The target is mitochondrial glutaredoxin-2 from Podocopida.

Target sequence: MGTASSQLDPEVTEKVSRDVNDLISKHRVVIFAKNICPYCHMAKNVFIEMNEAYHWVDLSKRPDGREMQYFLADLTGQSTVPRVFVNGKCIGGGQETQELYKKGILQNLLNQS

Starting nanobody, numbered sequentially rather than by an antibody scheme: EVQLQASGGGFVQPGGSLRLSCAASGATLSNSLIGWFRQAPGKEREFVSAIKDGGITQHYYADSVKGRFTISRDNSKNTVYLQMNSLRAEDTATYYCAWLPGYSSDWQNFYWGQGTQVTVSS

Backbone model:
């Protein structure tokens, strides 16, 4: 494990890629998060209000959390948490999740399985 | 330089109330996010509540405090408050306020105030 992307262990990177793809394919809602992050809890609260099950991935508690965050940045174009996936597609972070909910769009995305 | 001063802690019986204050200097609360966090001995620091000013003020709460705690702000005093009602023994902790210079996932960028002790016991 390195301090820059070019120094990442290829075996860790491959495992992280598989783990992320498995998570977003197996769960309708996945929130890649850090427990201390207020916007991560904003995203979670949206799904709680909707009575929608969600899978919470706390990157700060994983030994591969930095690598996973790098992979998520490569996959989504954004390095920030939360990264919220609905039916395998990134819908953005906490603010984007809330806006989609307020507009009634998020319910449609959840139903497009 | 950003400085945050948290105050208002103390001893209270279960079911009682306390109001914490976080006064900021060197940072304007408008268009920023101020949060309350707590840490009990032997436990990791956890999110409690946050308030963000924008066109519309947004309020965020951890599940464990929702319905009991209310965060608010007075921009004329550059101060954020945490009204804590229906306090329980599990709320006993050192409470910290923090200024978040964005939606960064990098916690090293948080500006932390000094903690204030809240003790809930009979």
């Amino acid at each position: 494990m390195g301090t820059a992307s070019s120094q990442l262990d290829p075996e860790v990177t491959e495992k992280v890629s598989r783990d992320v793809n498995d998570l977003i394919s197996k769960h309708r809602v996945v929130i890649f998060a850090k427990n201390i992050c207020p916007y991560c809890h904003m995203a979670k609260n949206v799904f709680i209000e909707m009575n929608e099950a969600y899978h919470w991935v706390d990157l700060s508690k994983r030994p591969d959390g930095r690598e996973m965050q790098y992979f998520l940045a490569d996959l989504t174009g954004q390095s920030t948490v939360p990264r919220v996936f609905v039916n395998g597609k990134c819908i953005g972070g906490g603010q984007e999740t809330q806006e989609l909910y307020k507009k009634g769009i998020l319910q449609n995305l959840l139903n497009q399985s | 330089e950003v400085q945050l001063q948290a105050s208002g802690g103390g001893f209270v019986q279960p079911g009682g109330s306390l109001r914490l204050s976080c006064a900021a200097s060197g940072a304007t609360l408008s268009n920023s996010l101020i949060g309350w966090f707590r840490q009990a001995p032997g436990k990791e620091r956890e999110f409690v509540s946050a308030i963000k000013d924008g066109g519309i003020t947004q309020h965020y709460y951890a599940d464990s405090v929702k319905g009991r705690f209310t965060i608010s702000r007075d921009n004329s005093k550059n101060t954020v408050y945490l009204q804590m009602n229906s306090l329980r023994a599990e709320d006993t902790a050192t409470y910290y306020c923090a200024w978040l210079p964005g939606y960064s996932s990098d916690w090293q960028n948080f500006y932390w105030g000094q903690g204030t002790q809240v003790t809930v016991s009979s």

All structures and outcomes described here are computed predictions, not measurements.

## Candidate 1: positions 103, 105 and 107

With methionine in place of Tyr103, tryptophan in place of Ser105 and methionine in place of Trp107, all in CDR3, predicted affinity decreases. In the starting nanobody, our first reference, Tyr103 lies against the target's Tyr39 and hydrogen-bonds to its Gln95, while Trp107 covers target residues Lys34, Ile36, Cys37 and Val81. Removing both aromatic groups while enlarging Ser105 leaves no reliable binding position in the model, and no single edit can be blamed.

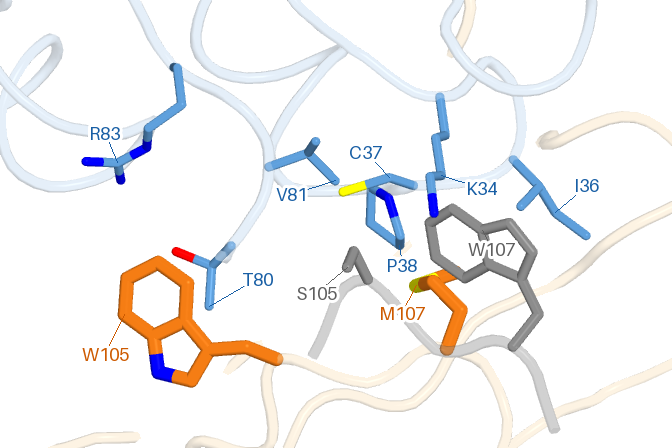
Trp105 and Met107 overlaid on the reference pose near target Ile36, Cys37 and Val81, with old side chains gray, new ones orange and target residues blue. These views use one predicted model apiece and draw its polar contacts as dashes; some don't hold up in repeat predictions, and the text doesn't count them.

## Candidate 2: positions 33, 58 and 105

Phenylalanine in place of Leu33, lysine in place of Gln58 and glutamate in place of Ser105 are together expected to hurt. In the reference, Leu33 of CDR1 rests on the target's Pro38 and Tyr39, and Gln58 of CDR2 hydrogen-bonds to its Gln98. The candidate cannot be placed with confidence, so the individual effects remain unknown and the edits are dropped.

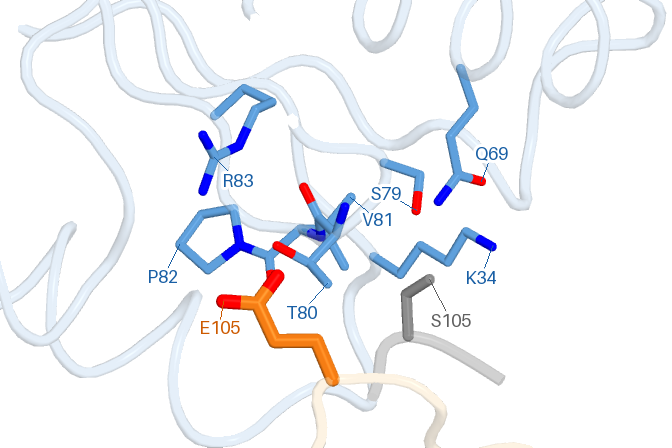
Glutamate in place of Ser105, overlaid on the reference pose near target Thr80, Val81 and Pro82.

## Candidate 3: position 105

Threonine in place of Ser105 leaves predicted affinity about the same. The serine grazes the target's Thr80 and Val81, whereas threonine brushes its Tyr39 and Gln95. A salt bridge from binder Glu44 to target Lys61 also disappears. Neither small hydroxyl side chain appears to contribute much, and the reference stands.

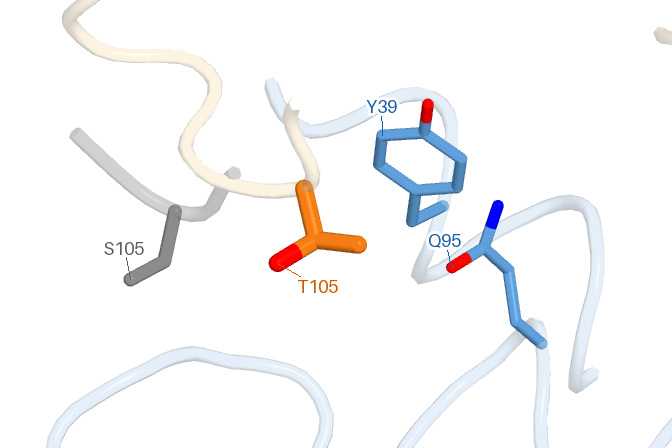
Threonine in place of Ser105 near target Tyr39 and Gln95, with the old binder overlaid on the new pose.

## Candidate 4: position 103

Serine in place of Tyr103 is predicted to be harmless, though no improvement. The ring's contacts with target Tyr39 and Gln95 vanish, hydrogen bond included, and serine finds no lasting partner. A contact visible in a model can evidently be dispensable. The reference keeps its tyrosine.

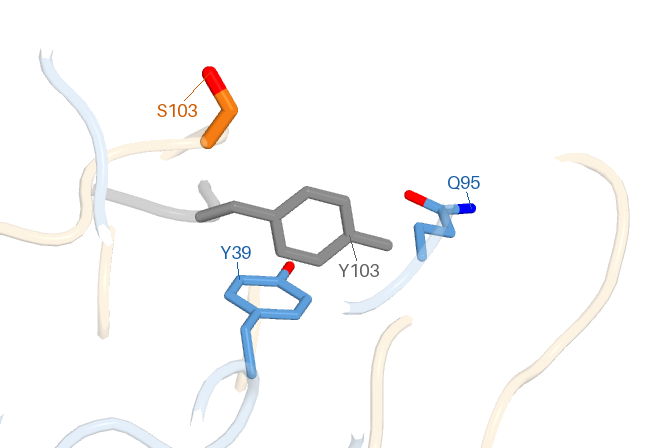
Serine in place of Tyr103, with target Tyr39 and Gln95.

## Candidate 5: positions 58, 100 and 105

With tyrosine in place of Gln58, glycine in place of Leu100 and glutamate in place of Ser105, the modelled interaction gets stronger. Glu105 lies against target Tyr39, Gly94 and Gln95, hydrogen-bonding to the backbone of the last two and to the Gln95 side chain. Exposed backbone amides at the start of a helix suit a carboxylate, which may outweigh repulsion from the target's nearby Glu96.

Tyr58 trades a hydrogen bond to target Gln98 for packing, and position 100 has no persistent contact before or after. Elsewhere, binder Lys52, Tyr60 and Phe110 gain contacts with target Met42, Asn45 and Tyr39, respectively, while Trp107 leaves target Lys34. The credit belongs to the combination, especially as Glu105 also appeared in candidate 2. This becomes the reference.

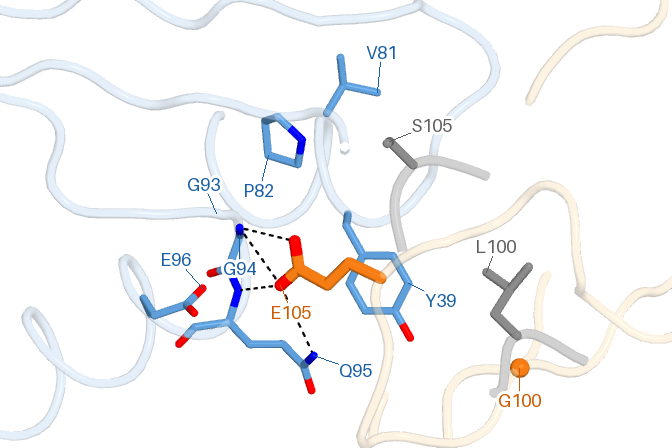
Glutamate at 105 and glycine at 100, with target Tyr39, Gly94, Gln95 and Glu96 and the old binder overlaid on the new pose.

## Candidate 6: positions 102, 105 and 110

Threonine in place of Gly102, arginine in place of Glu105 and asparagine in place of Phe110 put this candidate far behind in the prediction. No dependable pose emerges. The edits disturb a glycine whose backbone bonds to target Gln95, reverse the charge at 105, and remove a ring from target Pro38 and Tyr39. Any of these could be costly.

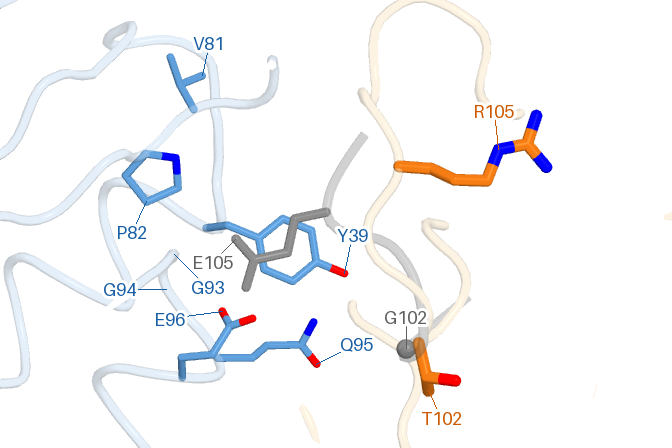
Arg105 and Thr102 overlaid on the reference pose near target Tyr39, Gln95 and Glu96.

## Candidate 7: position 52

Valine in place of Lys52, in CDR2, makes predicted affinity decrease sharply. The lysine lies against the target's Met42, and without it the model settles on no trustworthy arrangement. Although valine is hydrophobic, it is short and branched, so the lysine's long hydrocarbon stem or its polar tip probably matters.

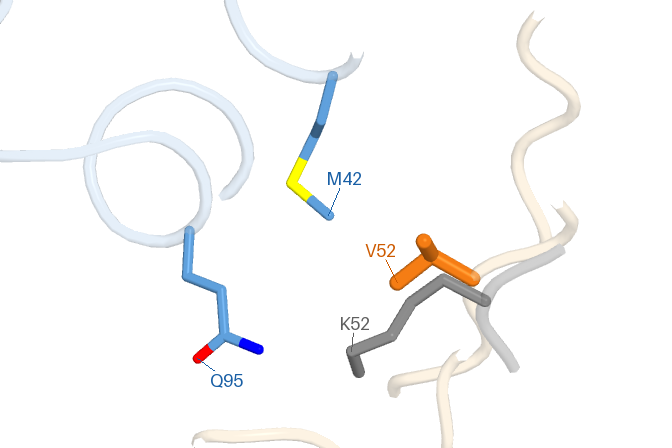
Valine in place of Lys52, with target Met42 and Gln95.

## Candidate 8: position 107

Tyrosine in place of Trp107 is predicted to be helpful. Tryptophan touches the target's Ile36, Cys37 and Pro38, and tyrosine keeps the first two. The smaller ring may sit more comfortably against this loop, although the contacts alone do not explain the gain. Tyr107 joins the reference.

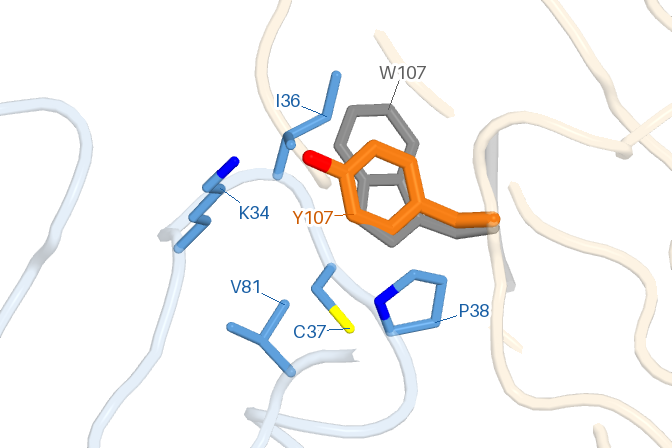
Tyrosine in place of Trp107, with target Ile36, Cys37 and Pro38.

## Candidate 9: position 33

Isoleucine in place of Leu33 makes the modelled interaction weaker. Leucine reaches both Pro38 and Tyr39 of the target, but isoleucine reaches only Tyr39. The two are isomers, so shape is the likely cause: branching closer to the backbone seems to cover this patch less well. Leucine stays.

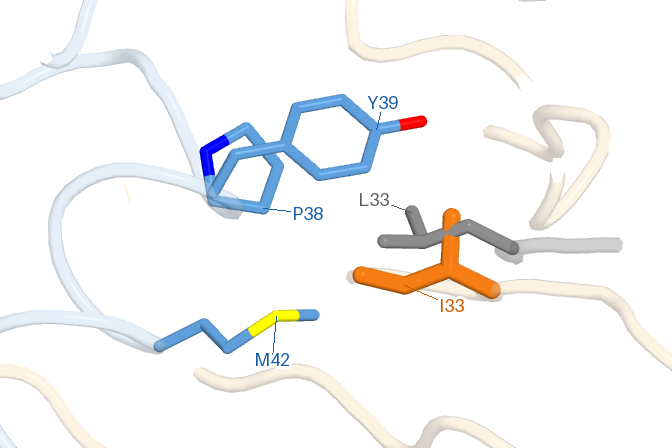
Isoleucine in place of Leu33, with target Pro38, Tyr39 and Met42.

## Candidate 10: position 58

With serine in place of Tyr58, predicted affinity increases. The tyrosine's contact with target Gln98 is lost, serine makes no lasting replacement, and binder Glu105 loses a contact with target Gly93. These losses do not account for an improvement, but they suggest the ring is unnecessary. The reference now carries Ser58.

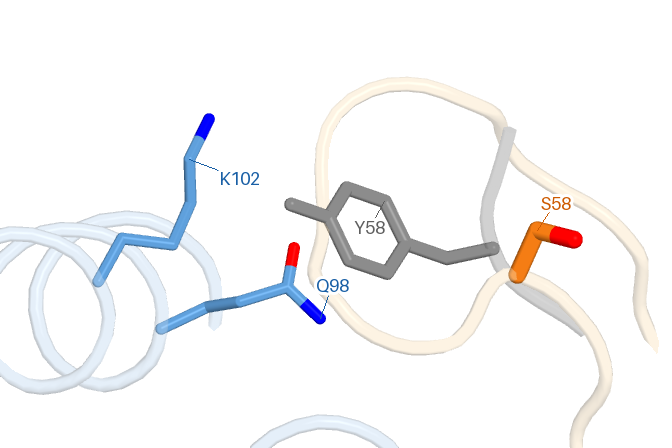
Serine in place of Tyr58, with target Gln98 and Lys102.

## Candidate 11: position 102

Alanine in place of Gly102 is expected to hurt badly. The backbone hydrogen bond to target Gln95 disappears, and alanine only skims target Tyr39 and Met42. Binder Glu105 also loses its packing against Tyr39 and Gln95 and its bond to the Gln95 side chain. New contacts from binder Leu33, Lys52 and Pro101 do not compensate. CDR3 probably needs glycine's small size or backbone freedom here, so the edit is discarded.

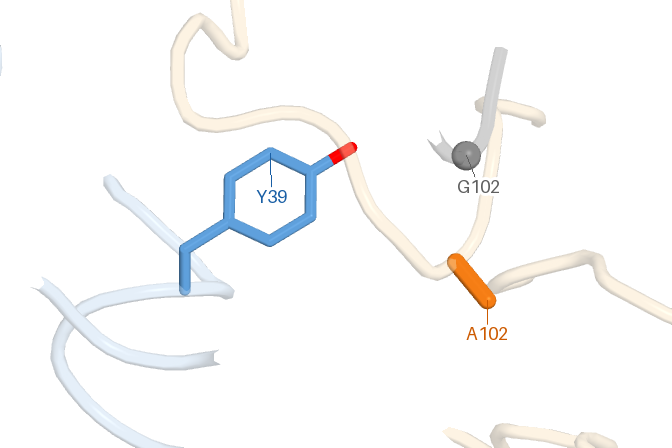
Alanine in place of Gly102, with target Tyr39.

## Candidate 12: position 110

Tyrosine in place of Phe110 comes out far behind in the prediction. The ring still meets target Pro38 but leaves Tyr39, and binder Gly102 and Glu105 each lose a hydrogen bond to target Gln95. The added hydroxyl seems to have no comfortable place, and accommodating it may displace the rest of CDR3.

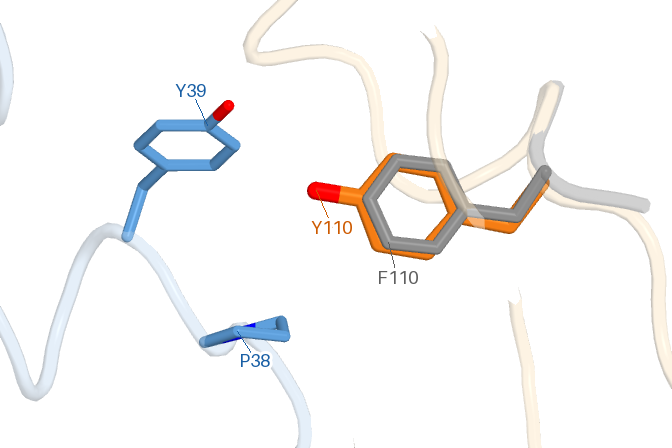
Tyrosine in place of Phe110, with target Pro38 and Tyr39.

## Candidate 13: position 104

Aspartate in place of Ser104 makes essentially no difference to predicted affinity. Both residues make only glancing contact with target Tyr39. The position probably faces mostly solvent, where a charge is easily tolerated. The reference is unchanged.

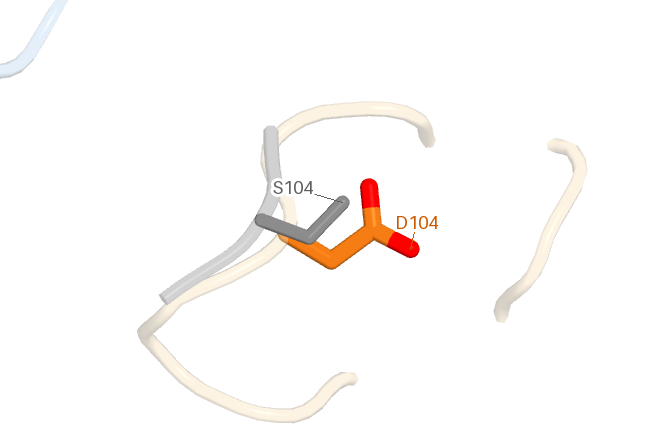
Aspartate in place of Ser104, with no target residue near enough to be drawn.

## Candidate 14: positions 33, 58 and 103

Isoleucine in place of Leu33, tyrosine in place of Ser58 and tryptophan in place of Tyr103 are together predicted to be harmful. Ile33 again misses target Pro38, and Tyr58 returns to target Gln98. Position 103 now has no persistent target contact with either ring. The first two residues have each fared less well in single comparisons, so the decline need not involve the tryptophan.

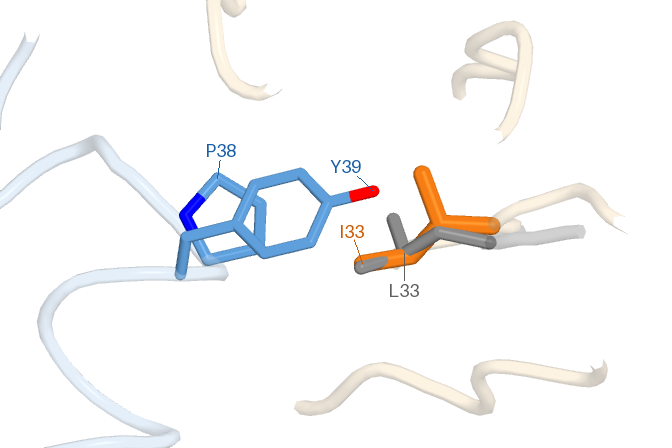
Isoleucine in place of Leu33 in this candidate, with target Pro38 and Tyr39.

## Candidate 15: position 55

With asparagine in place of Gly55, in CDR2, predicted affinity decreases. Glycine lightly touches the target's Gln98 and Lys102, and asparagine only Lys102. So small a contact change explains little, though the loop may prefer glycine's flexibility. Gly55 is retained.

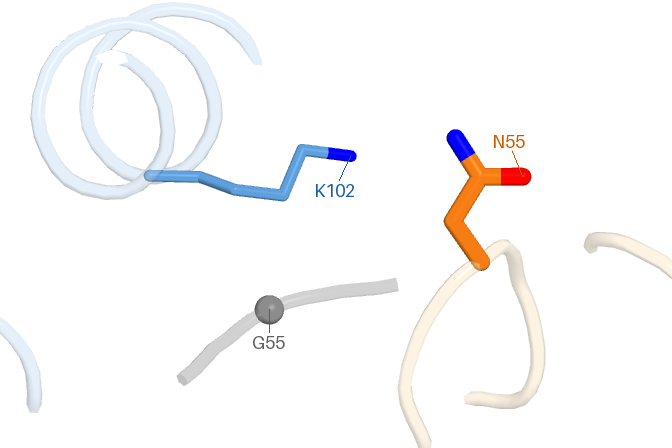
Asparagine in place of Gly55 near target Lys102, with the old binder overlaid on the new pose.

## Candidate 16: position 105

Asparagine in place of Glu105 makes the modelled interaction weaker. It touches target Gln95 and hydrogen-bonds to Glu96, removing the pairing of like charges, but gives up glutamate's bonds to Gly94 and Gln95. Binder Ser104 gains backbone bonds to target Tyr39 and Gln95, and Tyr107 reaches Tyr39, without making up the difference. Glutamate's reach and charge appear worth the nearby repulsion, and it stays.

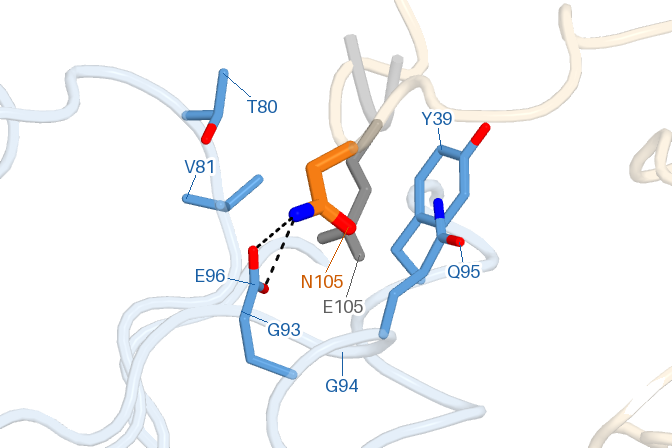
Asparagine in place of Glu105, with target Gly94, Gln95 and Glu96.

## Candidate 17: position 107

Alanine in place of Tyr107 causes a large decrease in predicted affinity. The reference tyrosine covers target Lys34, Ile36 and Cys37, none of which alanine holds. The nanobody shifts, separating its framework Phe47 from target Ile36 and Pro38 and breaking the salt bridge between its Asp63 and target Lys44. A ring here seems to anchor the whole arrangement.

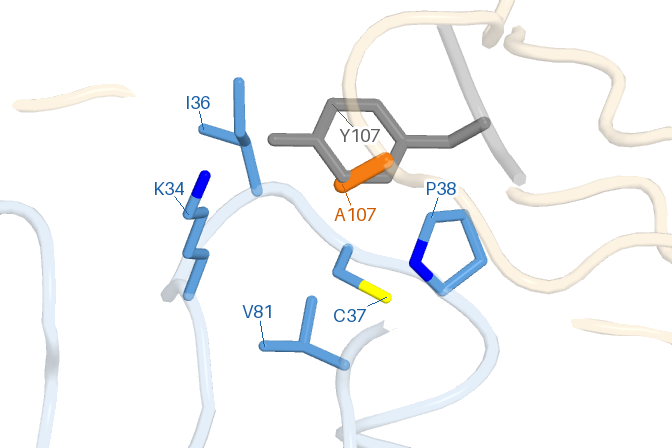
Alanine in place of Tyr107, with target Lys34, Ile36 and Cys37.

## Candidate 18: position 33

Asparagine in place of Leu33 is predicted to be very harmful. Like isoleucine, it keeps target Tyr39 but loses Pro38, and it also brings a polar amide to a largely nonpolar patch, which may explain the greater cost. Binder Glu105 loses a hydrogen bond to target Gln95, and new contacts from Ser104, Glu105 and Tyr107 do not rescue the candidate.

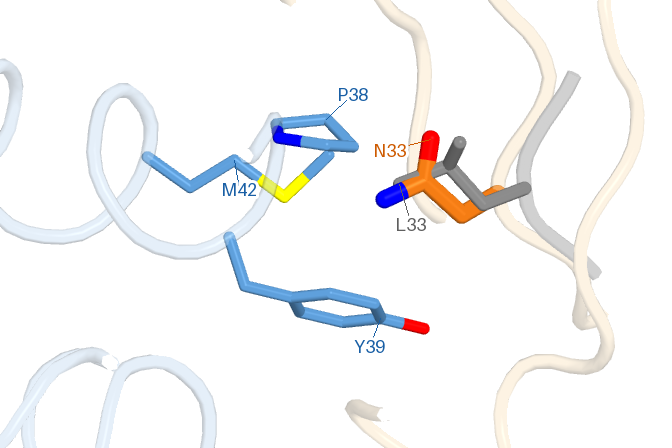
Asparagine in place of Leu33, with target Pro38, Tyr39 and Met42.

## What the predictions favor

Candidate 10 is the best overall, carrying Ser58, Gly100, Glu105 and Tyr107. It comes out far ahead of the starting nanobody in the prediction, although its modelled interface is only moderately certain.

Final sequence: EVQLQASGGGFVQPGGSLRLSCAASGATLSNSLIGWFRQAPGKEREFVSAIKDGGITSHYYADSVKGRFTISRDNSKNTVYLQMNSLRAEDTATYYCAWGPGYSEDYQNFYWGQGTQVTVSS

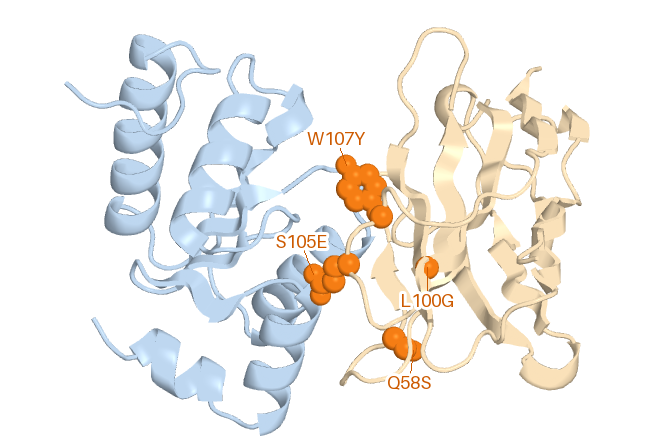
The final complex, with the target pale blue, the binder pale orange and side chains that differ from the start as orange spheres.

The predictions favor close, nonpolar coverage of the target from Ile36 to Tyr39. On the binder, that means leucine at 33 and phenylalanine at 110 against Pro38 and Tyr39, and an aromatic ring at 107, preferably tyrosine, against the preceding loop. Framework Phe37 and Phe47 add to this surface, though neither was varied.

Around the target's Gly94 and Gln95, the models favor hydrogen bonding, supplied by binder Glu105 and the backbone of Gly102. Binder Lys52 links the two regions, lying along target Tyr39 and Met42 and bonding to Gln95. In CDR2, glycine is preferred to asparagine at 55 and serine to tyrosine at 58, while CDR3 positions 103 and 104 appear more tolerant.

The predictions argue against adding a side chain at 102, a hydroxyl to the ring at 110, or isoleucine or asparagine at 33, and against shortening Lys52, Glu105 or Tyr107. Even a conservative edit can be costly in these models when it loosens the hold on the target's Pro38, Tyr39 or Gln95.